# Mutating a minibinder against a colicin E5 ribonuclease domain

The target is a colicin E5 ribonuclease domain-containing protein from the Telluria group.

Target sequence: MIIDDKILEQLEARGWTEQEVLDLIDTKPVGRSSDNRTPRKTGDGGGRRDTATVYGSRDGGHIVVNDRTGEVVHISDKNDPYWKSDSRIIWE

Starting minibinder: DEEERRLRRRIRELLRRRARRLGIRLGEVEELPDDDDGYPYFLFAKGDLPVKQEISIDLDEDPEEIADRVIRAVRRAFEELARRARQ

The predicted pose of the binder on its target:
């Protein structure tokens, strides 16, 4: 699992600790998504065209992890009751 | 990137037209409050609705389809809020 500086900076503001994120990847997945970042958005300049796994819960917060690279692509905002998850996620 | 900026401008224009036709206030929908250019690409709908709808986009998507997805998602979120308010 890889957590870049962008995600690290978002943790507290979005209601996460790093340990909570680490704990979630050991749980049963709750959905599927994708990581389609462009080359400008990745640290290695290569972009992404990968499947991704969603961990957590639909209502209590979730994270999205790239299946190939182990990168945490997205964390939900647990502190915003009006935050609606990405429509691309397929909940299992 | 200039391609991404053009796509976002086109989406904003389409959303304004659709909102006007539907008689809803989605002017602030064009704002992208998490504009760090990371993935997923976020397009939050903020207008008159108390929702922040996460919408990821790909650069090769049809902007008309993106606008339709946003409108549908916002209307669904509003319907859920209205339903809960009646309880």
């Amino acid at each position: 699992m890889i957590i870049d500086d962008k995600i690290l900076e978002q943790l507290e503001a979005r209601g996460w600790t790093e340990q909570e994120v680490l704990d979630l990847i050991d749980t049963k997945p709750v959905g599927r998504s994708s990581d389609n970042r462009t080359p400008r958005k990745t640290g290695d300049g290569g972009g992404r065209r990968d499947t991704a796994t969603v961990y957590g819960s639909r209502d209590g917060g979730h994270i999205v992890v790239n299946d190939r690279t182990g990168e945490v692509v997205h964390i939900s905002d647990k502190n915003d009751p009006y935050w609606k998850s990405d429509s691309r996620i397929i909940w299992e | 990137d200039e391609e991404e900026r053009r796509l976002r401008r086109r989406i904003r224009e389409l959303l304004r037209r659709r909102a006007r036709r539907l008689g809803i206030r989605l002017g602030e929908v064009e704002e992208l409050p998490d504009d760090d250019d990371g993935y997923p690409y976020f397009l939050f709908a903020k207008g008159d609705l108390p929702v922040k709808q996460e919408i990821s986009i790909d650069l090769d998507e049809d902007p008309e389809e993106i606008a339709d997805r946003v409108i549908r998602a916002v209307r669904r979120a509003f319907e859920e809020l209205a339903r809960r308010a009646r309880q």

All structures and effects described here are computed, taken from predicted models of the interface rather than from measurements.

## Step 1: S56A

Binder Ser56, in the loop after the second strand, hydrogen-bonds to target Asp86 and Arg88, and its backbone also bonds to Asp86.

Computed binding goes down, and the starting design remains the parent. The variant cannot be placed reliably on the target, so its contacts are unknown. The missing hydroxyl is a likely cause, since a methyl group cannot form hydrogen bonds.

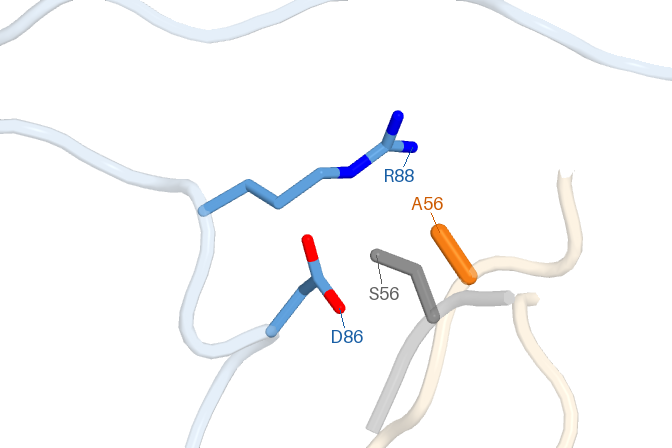
S56A near target Asp86 and Arg88, with the old side chain in gray, the new one in orange and target residues in blue. Dashes in these pictures mark polar contacts in a single prediction; the description keeps to bonds found in a majority of the models.

## Step 2: I55T

Binder Ile55, on the second strand, only grazes target Asp86.

The result is a large predicted gain, and this variant becomes the parent. Thr55 touches Asp86 just as lightly, but the backbone of neighboring Ser56 gains a hydrogen bond to target Arg88. Binder Tyr39 loses its bond to the target's Ser34 backbone. These shifts hardly explain so large an effect. Threonine keeps the branched shape that favors strands, and its polarity may better suit the nearby target loop.

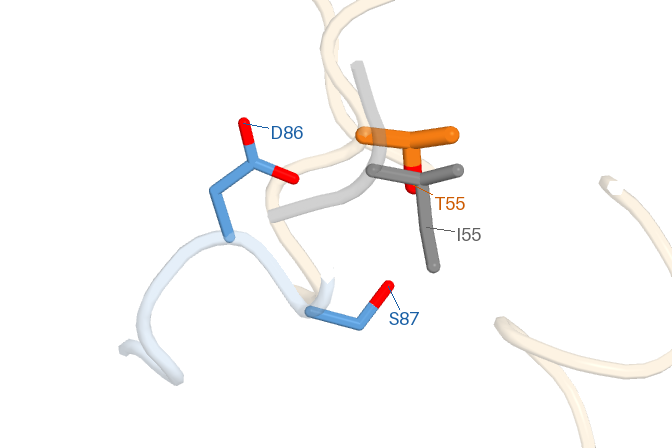
I55T beside target Asp86 and Ser87.

## Step 3: G38D/V51I

Binder Gly38, in a loop, brushes target Lys6 and Gln10. Binder Val51, on the second strand, lightly touches target Tyr82 and Lys84.

The pair is predicted to strengthen binding, and both mutations enter the parent. Asp38 forms a salt bridge with target Arg14 and hydrogen-bonds to Gln10 and His74, while the larger Ile51 rests against Lys84. Charge pairing and closer packing could each help, and this step cannot separate them.

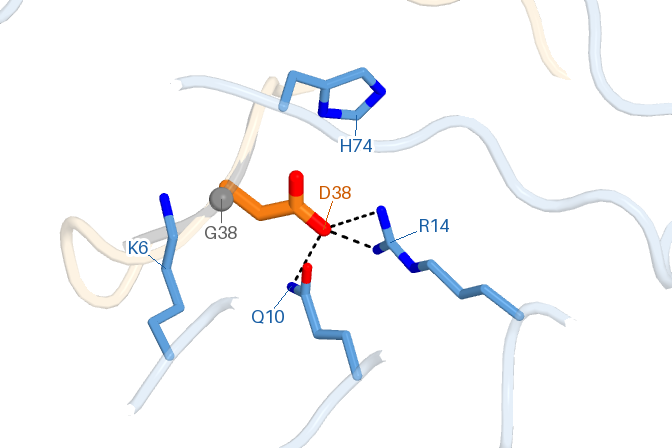
G38D among target Lys6, Gln10, Arg14 and His74.

## Step 4: D37G/Y39H/I51Q/Q53K

In the binder's loop, Asp37 lies against target Lys6 and bonds to it through the backbone, while Tyr39 leans on target His74 and Asp86. On the second strand, Ile51 contacts target Lys84, and Gln53 hydrogen-bonds to the backbone of target Ser85.

Computed binding falls sharply, so the parent stays. No dependable bound arrangement emerges. Four contacting residues change at once and the binder becomes more positive near target lysines, either of which could matter, but no single mutation can be blamed.

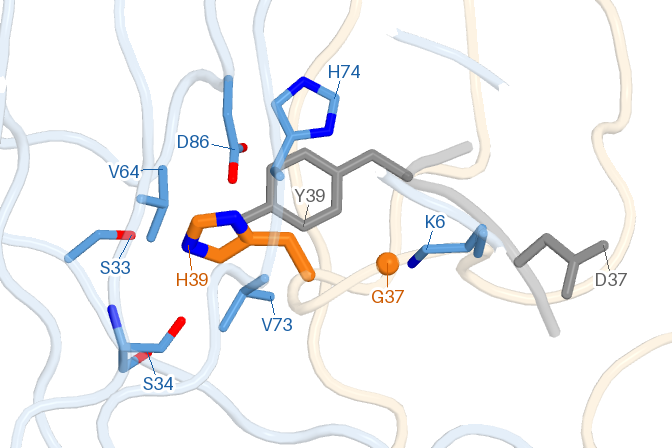
Y39H and D37G, with the variant overlaid on the parent's pose, near target Lys6, Ser34, Val73, His74 and Asp86.

## Step 5: S56A/L81V

Binder Ser56 now bonds to target Asp86 and Arg88 through both side chain and backbone. Binder Leu81, in the second helix, has no lasting contact with the target.

This combination is predicted to be damaging and is dropped. Ala56 keeps only the backbone bond to Asp86, and Val81 stays out of the interface. Binder Asp38 also loses target Gln10 and Arg14, and a few new contacts elsewhere do not compensate. Together with step 1, this points to the serine hydroxyl, although L81V may contribute.

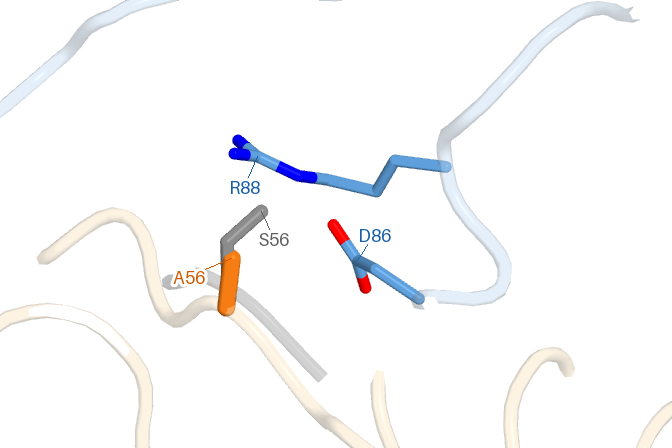
S56A beside target Asp86 and Arg88.

## Step 6: E54K

Binder Glu54, on the second strand, hydrogen-bonds to target His74 and Trp83 and lies against Trp83 and Asp86. Its backbone pairs with those of target Lys84 and Ser87.

A predicted loss follows, and the parent keeps its glutamate. Lys54 preserves the packing and backbone pairing but forms neither side-chain hydrogen bond, and binder Asp38 again loses Gln10 and Arg14. The site probably needs a hydrogen-bond acceptor: the ring NH of tryptophan can only donate, as can the ammonium group of lysine.

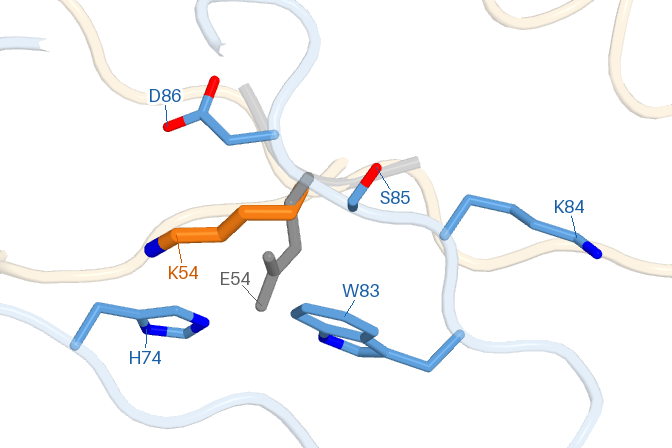
E54K among target His74, Trp83, Lys84, Ser85 and Asp86.

## Step 7: D38G

Binder Asp38 pairs with target Arg14 and hydrogen-bonds to Gln10 and His74. The mutation restores the original glycine while leaving Ile51 in place.

Reverting is predicted to weaken binding, so Asp38 stays. Gly38 merely skims target Lys6 and Lys41. This isolates a benefit of the aspartate from step 3, probably because it offers negative charge to a basic patch. A less flexible loop may also help.

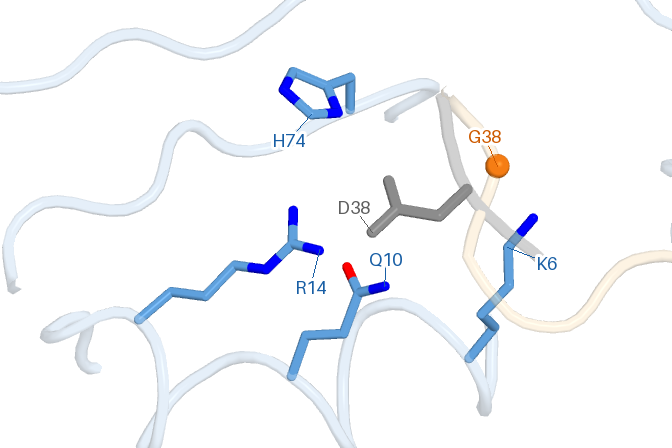
D38G near target Lys6, Gln10, Arg14 and His74.

## Step 8: D38E

The same binder aspartate, with its links to target Gln10, Arg14 and His74, is lengthened by one methylene group.

The mutation is predicted to be tolerated, with essentially no change, and the parent retains Asp38. Glu38 still bonds to Gln10, but it lies against target Lys6 and makes its salt bridge there. With several basic residues in reach, the negative charge seems to matter more than its exact partner.

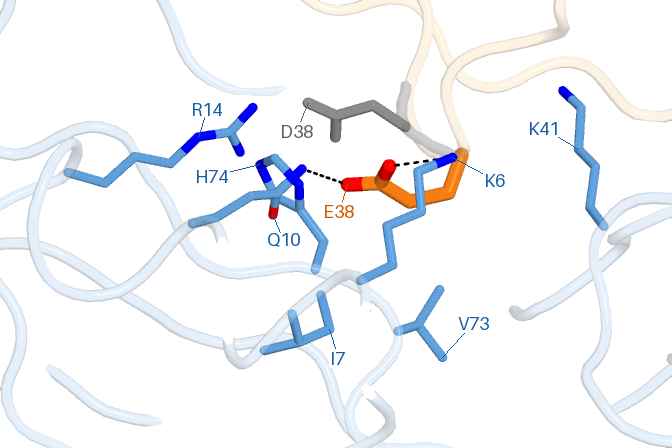
D38E among target Lys6, Gln10, Arg14, Lys41 and His74.

## Step 9: S56F

Binder Ser56, hydrogen-bonded to target Asp86 and Arg88, is exchanged for a large aromatic residue.

Computed binding drops, and the serine stays. Phe56 presses against Asp86 and keeps the backbone bond to it, but the bonds to Arg88 disappear, as do binder Asp38's links to Gln10 and Arg14. Small alanine and bulky phenylalanine both lack the hydroxyl, which suggests that nonpolar contact cannot replace hydrogen bonding here.

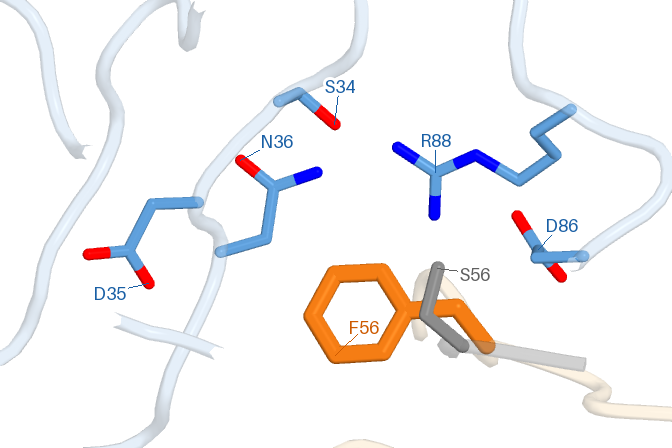
S56F near target Ser34, Asp35, Asn36, Asp86 and Arg88.

## Step 10: D1G/R12Y/P40I/L43Y

Binder Asp1, at the N-terminus, hydrogen-bonds to target Thr38 and rests against Arg40. Binder Arg12 in the first helix, and Pro40 and Leu43 in the first strand, make no persistent target contacts.

The set is predicted to be advantageous and defines the new parent. Gly1 only brushes Arg40, and the other new residues remain clear of the target. The binder's acidic loop rearranges its contacts: Asp37 gains a backbone bond to target Lys41, and Asp38 meets Arg37 while releasing Gln10 and Arg14.

The contacts do not clearly explain the gain. Isoleucine suits a strand better than proline, so the binder's own fold may benefit, but none of these mutations is tested alone.

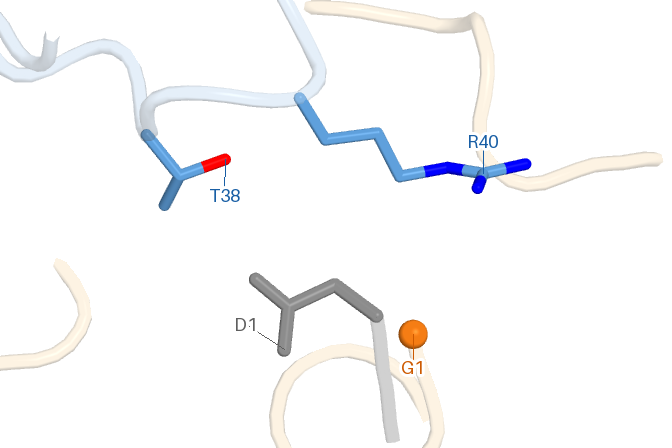
D1G beside target Thr38 and Arg40.

## Step 11: Y39T/R69T

Binder Tyr39 lies against target His74 and Asp86. Binder Arg69, in the second helix, contacts target Ser87 and Arg88, bringing positive charges close together.

The predicted loss is large, and neither mutation is kept. Thr39 scarcely reaches His74, and Thr69 touches only Ser87. Binder Glu54 also loses its hold on target Asp86. Any relief from charge repulsion is apparently outweighed by the packing lost when both side chains shrink.

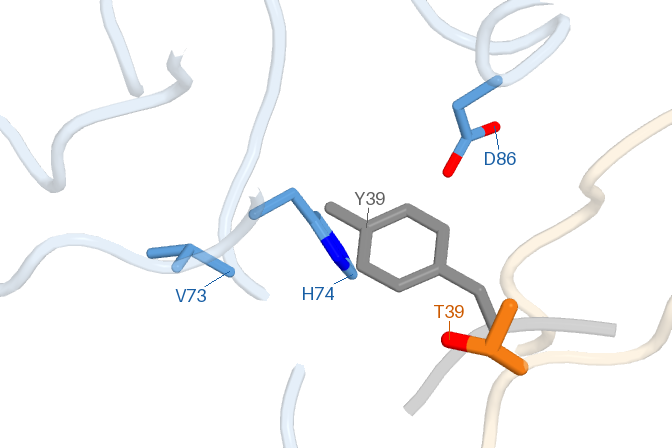
Y39T near target Val73, His74 and Asp86.

## Step 12: Y39H

Binder Tyr39 changes alone this time, putting a smaller ring where it meets target His74 and Asp86.

Histidine is predicted to weaken binding, leaving the parent unchanged. His39 keeps contact with His74 but not Asp86. Binder Glu54 loses its packing with target Trp83 and its bond to the Asp86 backbone, and now sits near that residue's negative charge. As in step 11, the full tyrosine appears to help position Glu54.

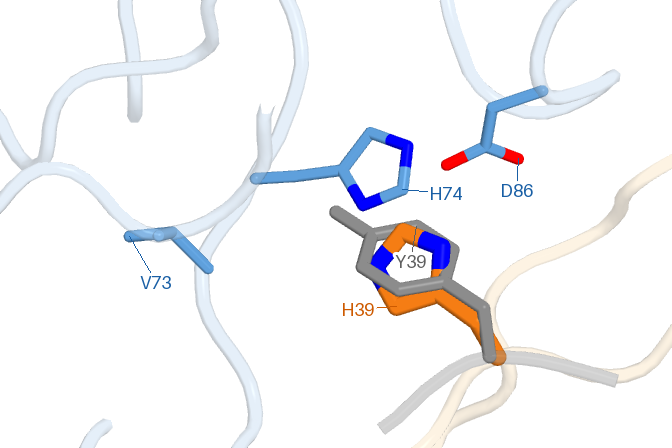
Y39H near target Val73, His74 and Asp86.

## Step 13: Y41K/I51V/R69K/R84E

Binder Tyr41, on the first strand, lightly touches target Arg14, His74 and Trp83. Binder Ile51 contacts target Lys84, Arg69 lies against target Ser87 and Arg88, and Arg84 in the second helix grazes target Asp59.

Computed binding declines, and the set is discarded. Lys41 of the binder reaches Trp83 but brings positive charge near Arg14. Val51 makes only faint contact, Lys69 stays near Arg88's charge without arginine's packing, and Glu84 is out of contact. Binder Ser56 also loses its backbone bond to Arg88. Repulsion and looser packing may share the blame.

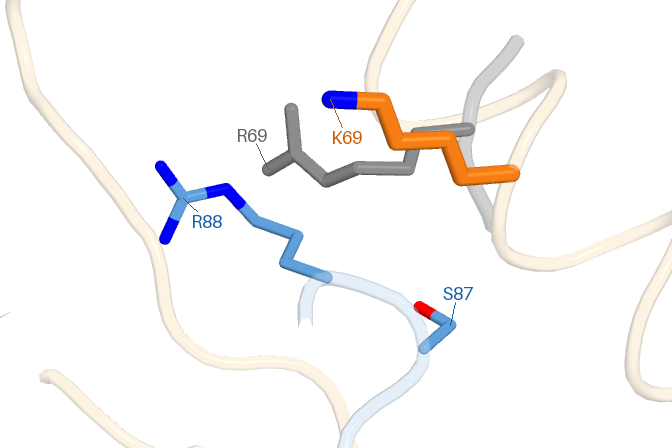
R69K beside target Ser87 and Arg88.

## Step 14: K52D/T55Y/S56D/A85L

Binder Lys52, on the second strand, forms a salt bridge with target Asp80, lies against Trp83 and pairs its backbone with Tyr82 and Lys84. Binder Thr55 hydrogen-bonds to target Ser87 in this parent, and Ser56 to Asp86 and Arg88. Ala85, in the binder's second helix, has no regular target partner.

These mutations are predicted to be severely damaging, and the parent stands. The model finds no trustworthy placement for the variant. In the parent's arrangement, the new aspartates would face target Asp80 and Asp86, and tyrosine might crowd Ser87, but these remain untested explanations.

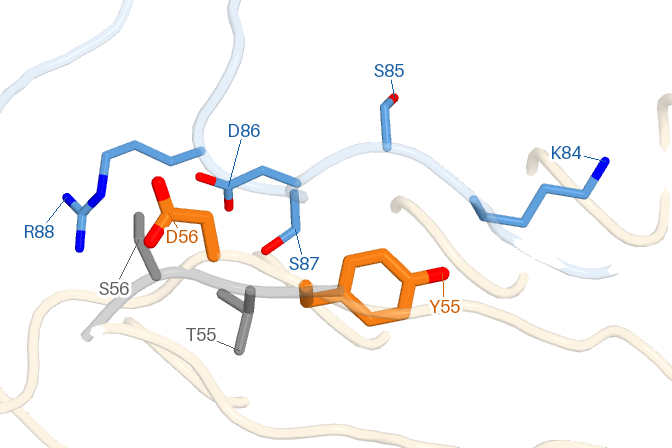
S56D and T55Y, with the variant overlaid on the parent's pose, along target Lys84, Ser85, Asp86, Ser87 and Arg88.

## Step 15: D58E

Binder Asp58, in the loop after the second strand, rests against target Asn36 and forms a salt bridge with Arg49.

Computed binding goes down, so the aspartate stays. Glu58 adds a hydrogen bond to Asn36 but gives up the Arg49 salt bridge, and new contacts from binder Asp38 and Arg69 do not make up the difference. Unlike position 38, this site seems sensitive to how far the charge extends.

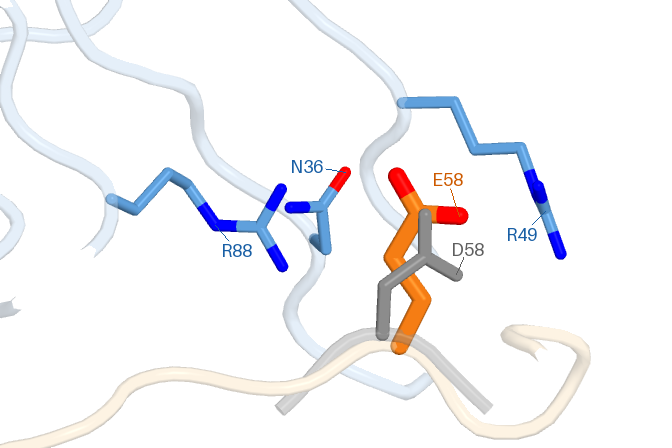
D58E among target Asn36, Arg49 and Arg88.

## Step 16: D38S/I51L/E54Q/E61P

Binder Asp38 now pairs with target Lys6 and touches Arg37 and Lys41, while Ile51 contacts target Lys84. Binder Glu54 bonds to target His74, Trp83 and the Asp86 backbone, and Glu61, in a loop, forms a salt bridge with target Arg88.

The outcome is a large predicted loss, and the parent is retained. Leu51 and Gln54 preserve most contacts, though the bond to the Asp86 backbone goes. Ser38 and Pro61 lose their salt bridges. Binder Asp58 switches to Arg88, and both it and Asp60 release target Arg49. Removing three negative charges beside basic target residues is a plausible cause, and proline may also reshape the loop.

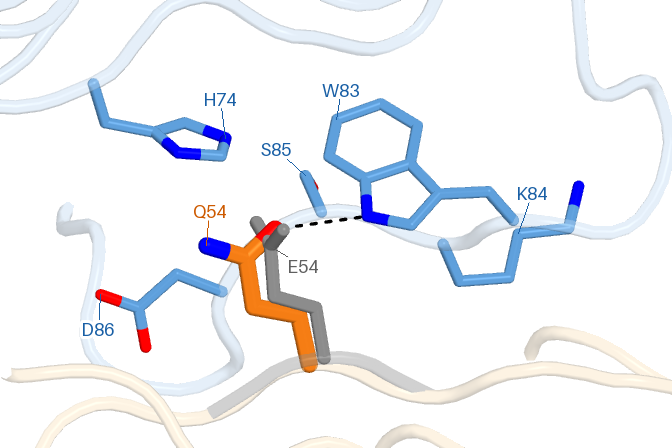
E54Q among target His74, Trp83, Lys84, Ser85 and Asp86.

## The resulting design

The best design is the parent from step 10, carrying D1G/R12Y/G38D/P40I/L43Y/V51I/I55T. Its interface is modelled with confidence and shows a large predicted gain over the start.

Final minibinder: GEEERRLRRRIYELLRRRARRLGIRLGEVEELPDDDDDYIYFYFAKGDLPIKQETSIDLDEDPEEIADRVIRAVRRAFEELARRARQ

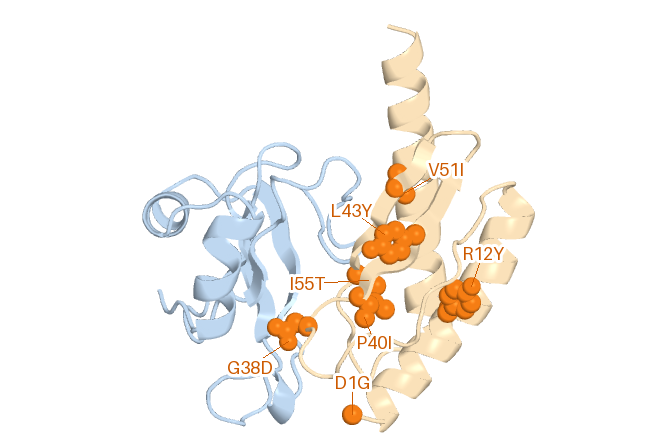
The whole final complex, with the target in pale blue, the binder in pale orange and side chains that differ from the start as orange spheres.

## What this target wants

The predictions favor a binder strand that pairs with the target backbone from Tyr82 to Ser87. Along it, binder Lys52 meets target Asp80, Glu54 accepts hydrogen bonds from His74 and Trp83, and positions 55 and 56 do best with the small hydroxyl side chains of threonine and serine. Binder Tyr39 supplies a large ring against target His74 and Asp86. Ile51 and Arg69 add packing, though neither is tested alone.

Around this core, the models favor acidic loops facing the target's lysines and arginines. Binder position 38 accepts aspartate or glutamate, position 58 prefers aspartate, and Asp60 and Glu61 pair with target Arg49 and Arg88.

The predictions argue against removing the Ser56 hydroxyl, reversing the charge at position 54, shrinking Tyr39, lengthening Asp58 or stripping negative charge from the loops.